# Side-chain changes in a minibinder against a bacterial thioesterase domain

The target is a bacterial thioesterase domain-containing protein, possibly just one domain of it: MNLLEHLDIQIKQTSPEQVELSLIVREIHKQPFGIMHGGMNGVLIETACSLGANQNVAQNEYCVGVDLQVNHLQAVSTGELNIIATPDKIGRTLQVWQATVYQINKKIAVGRCTLMTQKAQTKD

The starting design is a 66-residue minibinder: MTYKEFLKERFPHIDDDRIEEHIEILEEVKKEYGKGAVEMIMKRLLEEPDKGFFRVVREVLEELNQ

Predicted starting complex, target first:
Amino acid sequence: MNLLEHLDIQIKQTSPEQVELSLIVREIHKQPFGIMHGGMNGVLIETACSLGANQNVAQNEYCVGVDLQVNHLQAVSTGELNIIATPDKIGRTLQVWQATVYQINKKIAVGRCTLMTQKAQTKD
Amino acid sequence: MTYKEFLKERFPHIDDDRIEEHIEILEEVKKEYGKGAVEMIMKRLLEEPDKGFFRVVREVLEELNQ
């Protein structure tokens, strides 16, 4: 079971210009004091940006993250989160994406991910 | 409308280096499959906004090779 499955992260939409995820905050997402661990914002933001970046590369390519920046704006303990990622730059070598974590109309976190294009290998 | 103008309108955040790569692919498709194949790709890109350039090209060419 991969990390997205373990964390129950739902992919709502993927496209070359937008990615949408959702997450219902559960006990597995919480730090010991009962609010969502801030690291969840990093997982959500990097996941959304990576999915979008990978819509914009050739079949023999994939993107890897090289920088992730997150600002945590509000604490969350329950409810549904929606994550929207959009690109700032889609180049041959580098892509820059930004994402926002929302609860309803409140910004929970904002972040940016820089990704680098890699060539896929067909064998060892 | 040129290929460049079309691609920049469809993919407003794609840099020129990636756009030039896309143009080269469209020119190769035109040479190998004809103008009609490029028109299918461009139409499909507009009809399916959730699909990227490389995916649409692959799918159209697979349909044409059937």

The site on the target spans residues Thr14 to Glu17, Gln55 to Gln59 and Pro87 to Arg92, a mixture of strand, loop and helix. All structures and binding outcomes here are computed, not measured. Each mutant is compared with the baseline, the best design so far.

1. Compared with the baseline, the mutant carrying H13F, R18T and D50N shows a large predicted loss of affinity. In the baseline, the binder's His13 hydrogen-bonds to target Glu17 and the Pro87 backbone, Arg18 forms a salt bridge with target Glu61, and Asp50 rests against target Ser15. Phenylalanine and threonine cannot reproduce that bonding, but the mutant has no reliable pose and no single change can be blamed.

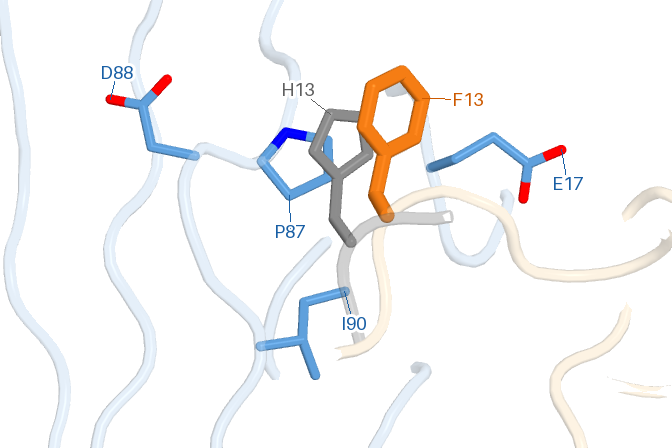
H13F near target Glu17, Pro87, Asp88 and Ile90, with the old side chain gray, the new one orange and target residues blue. Only one of the repeated predictions is pictured each time, with dashes for its possible hydrogen bonds; only those that persist from model to model count as bonds in the text.

2. The mutant with F11Y and G52T is predicted to underperform the baseline badly. Both are binder loop positions: Phe11 leans on target Pro16, and Gly52 grazes target Pro16 and Gln55. Added bulk might crowd this patch, though the model finds no convincing placement to examine.

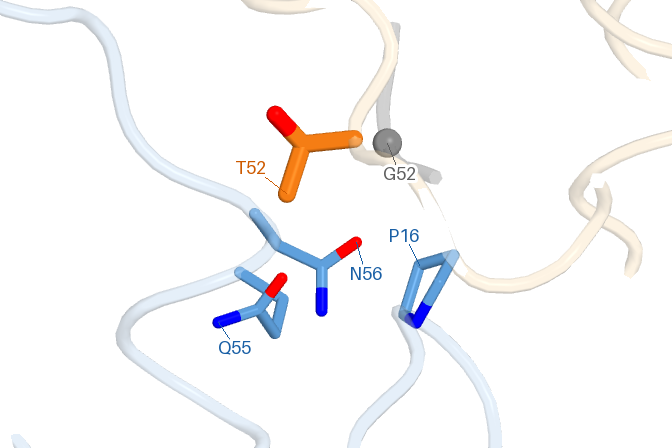
G52T, laid onto the baseline pose, near target Pro16, Gln55 and Asn56.

3. The model suggests that D15S greatly loosens binding. The binder's loop residue Asp15 lies along target Lys89 to Gly91, forming a salt bridge with Lys89 and a backbone hydrogen bond with Ile90. Serine is shorter and uncharged, and the pose becomes uncertain, so the carboxylate probably matters.

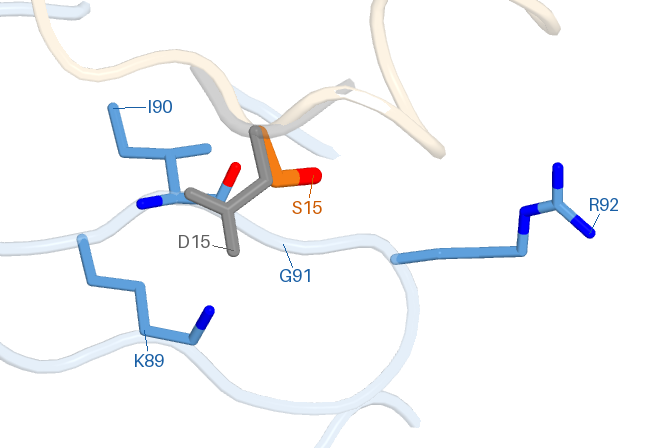
D15S, laid onto the baseline pose, near target Lys89 to Arg92.

4. Should the binder carry R10L, F11N and G52V, its affinity is expected to fall. Binder Arg10, in the first helix, only skims target Pro16, while Asn11 gives up the ring that rested there and Val52 adds bulk nearby. No dependable pose emerges, and the three effects cannot be separated.

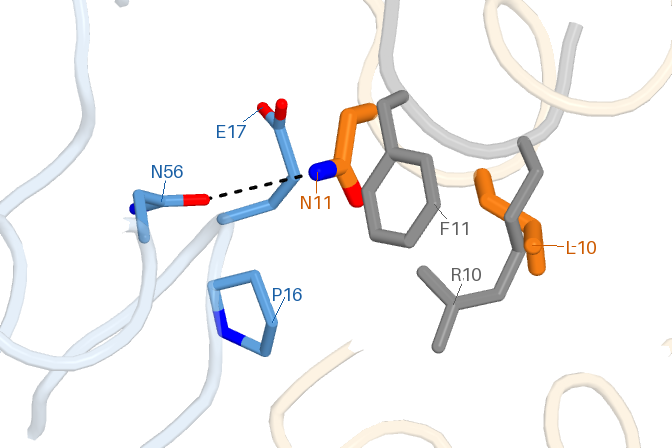
F11N and R10L near target Pro16, Glu17 and Asn56.

5. R18K, in the binder's second helix, strongly disfavors binding in the prediction. Arg18 pairs with target Glu61, lies against target Arg92 and hydrogen-bonds to its backbone. Lysine keeps the charge but yields no trustworthy pose, which suggests that arginine's broad, flat end contributes something charge alone cannot.

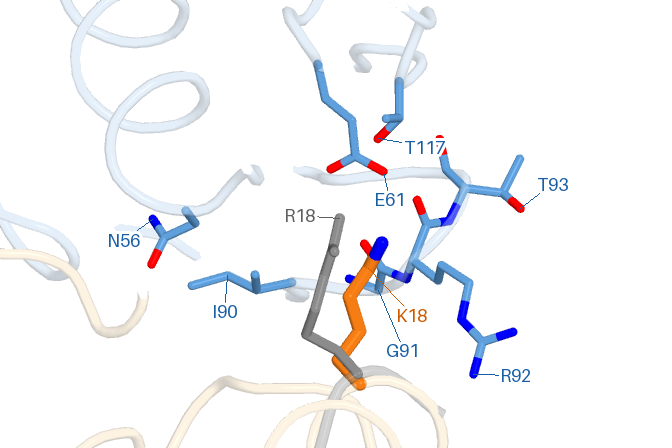
R18K, laid onto the baseline pose, near target Asn56, Glu61 and Ile90 to Thr93.

6. With F11Y, E21A and R58L, the binder shows a large computed loss of affinity. Ala21 removes a negative charge near target Glu61, which looks helpful on paper. However, the ring beside target Pro16 gains a hydroxyl, and the binder arginine that brushes target Gln59 is lost. The pose is unreliable, leaving the cause open.

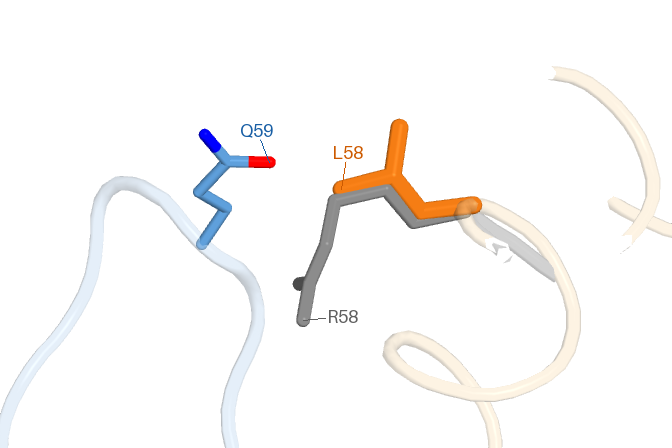
R58L, laid onto the baseline pose, near target Gln59.

7. The K35E mutant roughly matches the baseline in predicted binding. Position 35, in the binder's third helix, makes no lasting target contact as lysine or glutamate, which probably explains why reversing its charge matters little. The baseline stays.

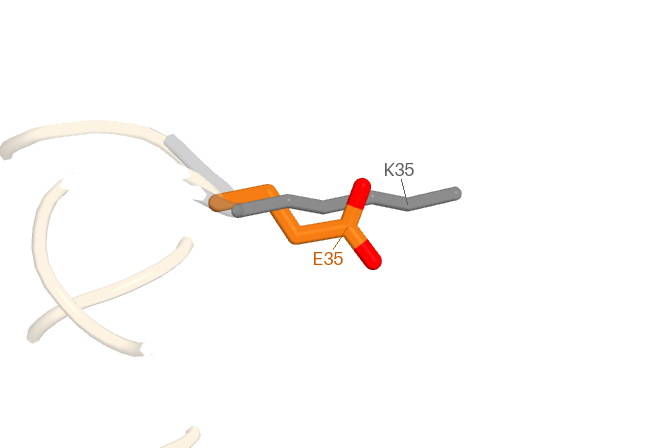
K35E, with no target residue close enough to be drawn.

8. Modeling suggests that P12W loosens binding. The binder's Pro12 sits against target Glu17, and with tryptophan the complex cannot be placed with confidence. Proline restricts backbone motion, so this loop may need its stiffness or simply lack room for an indole.

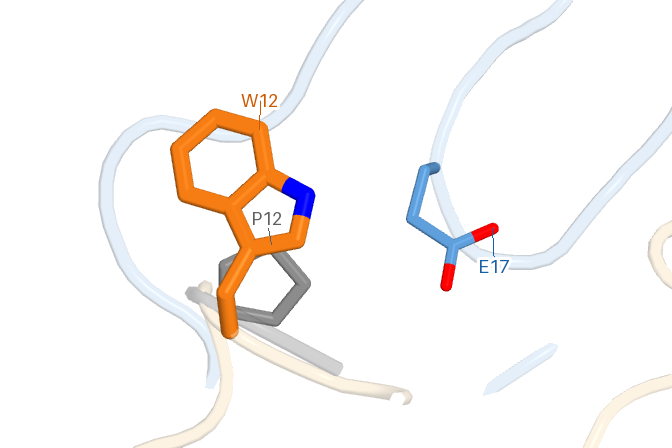
P12W beside target Glu17.

9. If the binder carries I14Y, its affinity is expected to rise. Ile14, in the same binder loop, hardly reaches target Ile90. Tyrosine settles against target Ile90 and Asn56 and hydrogen-bonds to the latter, its ring and hydroxyl apparently suiting a spot that is part greasy, part polar. Binder Arg18 also gains a hydrogen bond to the target's Gly91 backbone, although Pro12 loses its contact and Asp15 its salt bridge. This mutant becomes the baseline.

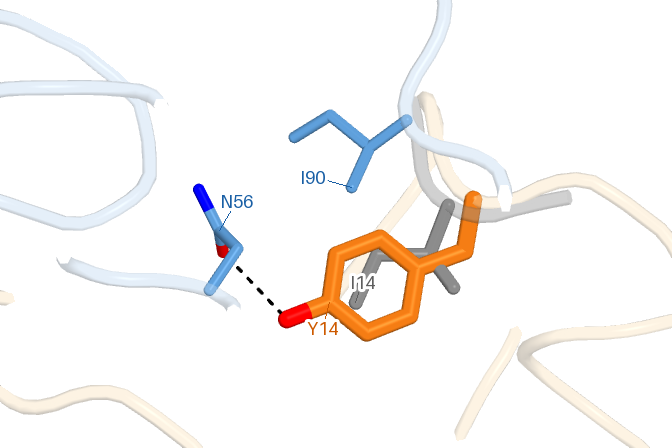
I14Y near target Asn56 and Ile90.

10. Together, P49R and D50N favor binding in the model. These binder loop positions touch the target only lightly afterward, around Thr14 to Pro16. Elsewhere, binder Asp15 regains its salt bridge with target Lys89, and Asp17 hydrogen-bonds to the target's Arg92 backbone. The benefit may therefore be indirect, and neither change can claim it alone. Both enter the baseline.

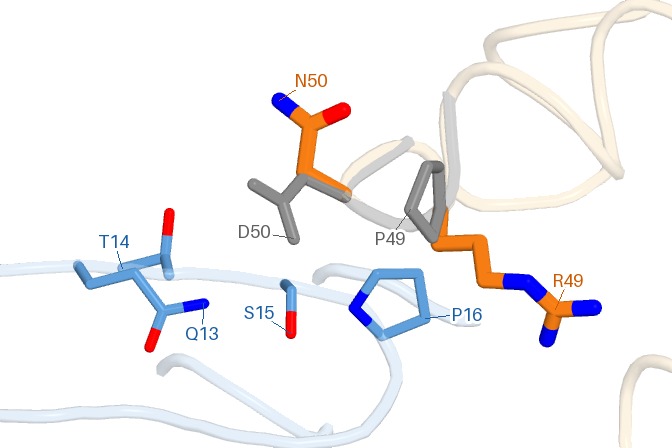
D50N and P49R near target Gln13 to Pro16.

11. Relative to the new baseline, R58L brings a predicted loss of affinity. Arginine and leucine, in the binder's fourth helix, both just brush target Gln59, while binder Asp15 loses contact with target Ile90. These shifts explain little, though a polar side chain plausibly suits a neighboring glutamine better.

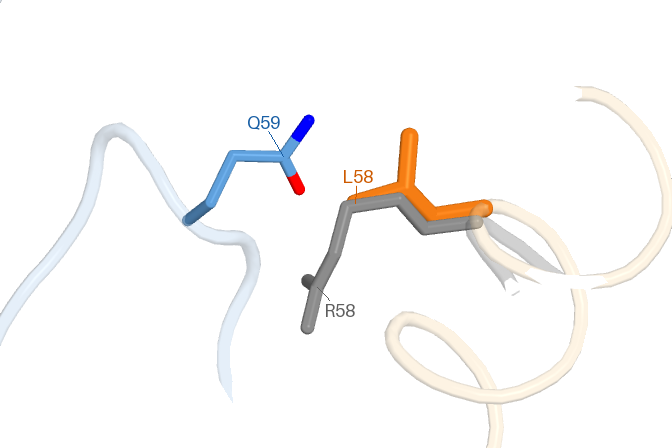
R58L beside target Gln59.

12. The mutant carrying D16E, R18Y and K35E is predicted to outperform the baseline by a wide margin. Binder Tyr18 keeps arginine's contacts with target Gly91 and Arg92, adds Ile90, and hydrogen-bonds to the backbone of Asn56 instead of Gly91. Binder Asp15 loses its salt bridge and some packing. Neither Glu16 nor Glu35 holds a target contact, and K35E was neutral earlier, so the tyrosine is the likeliest contributor, although it is not tested alone. All three changes join the baseline.

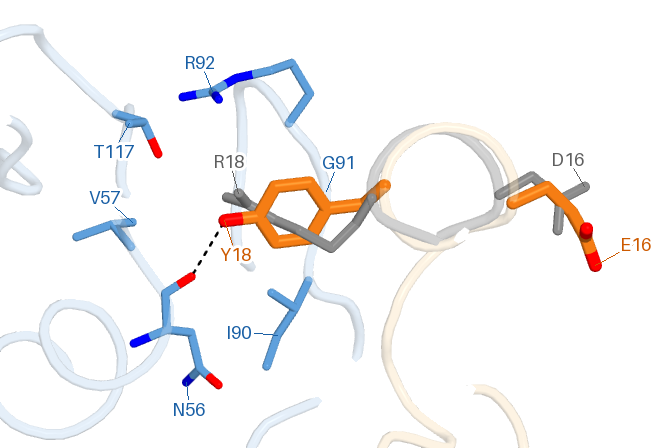
R18Y and D16E, with target Asn56, Val57 and Ile90 to Arg92.

13. The modeled complex suggests that H13W leaves binding about the same. The binder's histidine hydrogen-bonds to the target's Pro87 backbone and touches Pro87, Asp88 and Ile90. Tryptophan loses that bond and rests on target Glu17 and Pro87, but retains the backbone pairing with Ile90. New packing may offset what is lost, and the baseline keeps His13.

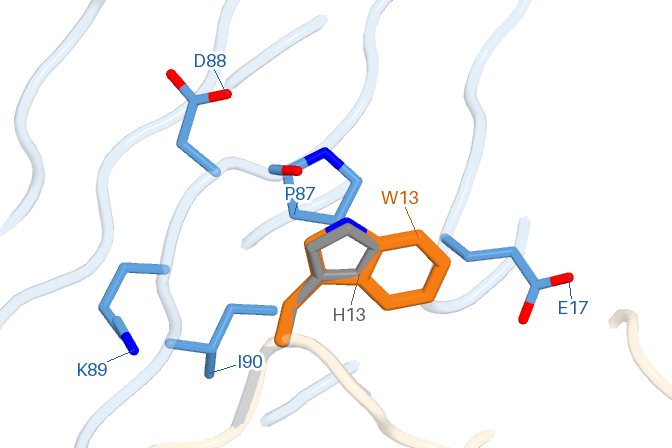
H13W near target Glu17 and Pro87 to Ile90.

14. Should the binder carry D15N, Y18N and F54Y, its predicted affinity falls steeply. The changes remove the charge beside target Lys89, strip away the ring lying on target Ile90 to Arg92, and add a hydroxyl to the ring against target Val57 and Ala58. Any of these could hurt, and no credible pose remains to distinguish them.

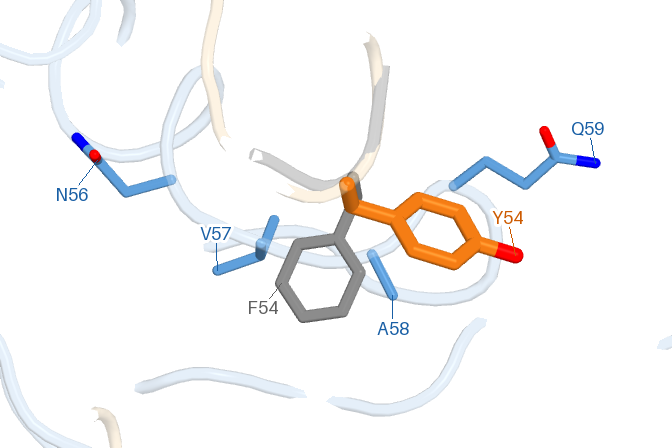
F54Y, laid onto the baseline pose, near target Asn56 to Gln59.

15. K51L with F54L strongly disfavors binding in the model. Binder Leu51 grazes target Pro16 as lysine did, and Leu54, in the fourth helix, still meets target Val57 and Ala58. The contacts do not account for so large a drop. Leucine may fill the space less well than phenylalanine, but losing Lys51 could also matter.

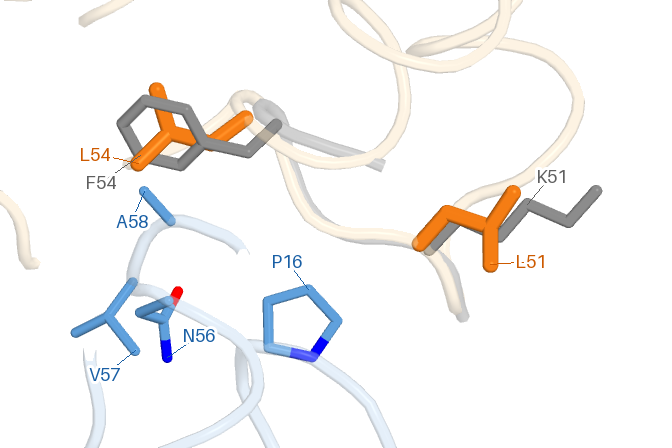
F54L and K51L near target Pro16 and Asn56 to Ala58.

16. Against the baseline, D15N alone gives a large predicted loss of affinity and no well-defined pose. Binder Asp15 here touches target Lys89 and pairs with the Ile90 backbone, without a salt bridge. Asparagine is nearly the same size, so, as with serine, the missing charge is the likely cause. It may act through general attraction to target Lys89 or by stabilizing the start of the binder's second helix.

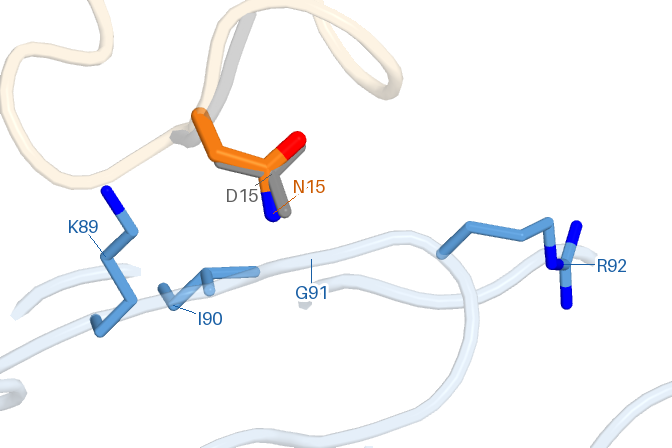
D15N, laid onto the baseline pose, near target Lys89 to Arg92.

The best design overall is mutant 12, which carries I14Y, D16E, R18Y, K35E, P49R and D50N and is predicted to bind far better than the start: MTYKEFLKERFPHYDEDYIEEHIEILEEVKKEYGEGAVEMIMKRLLEERNKGFFRVVREVLEELNQ

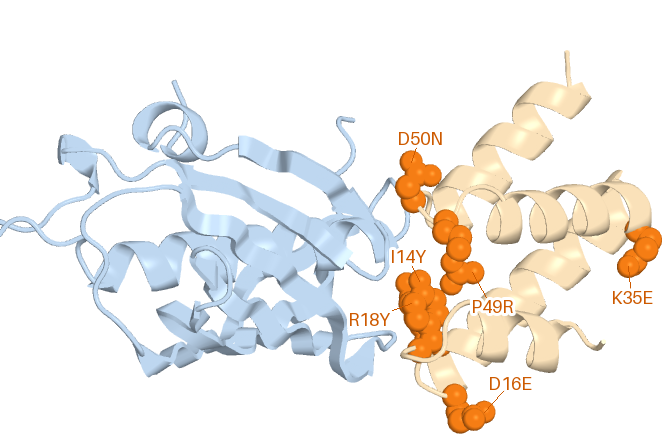
The final complex, with the target pale blue, the binder pale orange and side chains that differ from the start as orange spheres.

For this target, the predictions favor a binder loop that pairs with the Ile90 backbone through positions 13 and 15. Binder position 15 prefers aspartate, while 13 accepts histidine or tryptophan. Tyrosines at binder positions 14 and 18 suit the space between target Asn56 and Ile90, supplying both rings for packing and hydrogen bonds. Binder Phe54 covers target Val57 and Ala58, and is best kept, although it is never changed alone. Polar residues complete the confidently modeled interface: binder Arg10 and Glu21 form salt bridges with target Glu17 and Arg92, respectively, and binder Arg58 hydrogen-bonds to target Gln59. The binder's Arg49 and Asn50 are favored as a pair.

The predictions argue against serine or asparagine at binder position 15, lysine at 18, tryptophan at 12 and leucine at 58. Changes at binder positions 11, 51 and 52 also warrant caution, though they fare poorly only in combinations where their own effects are unknown.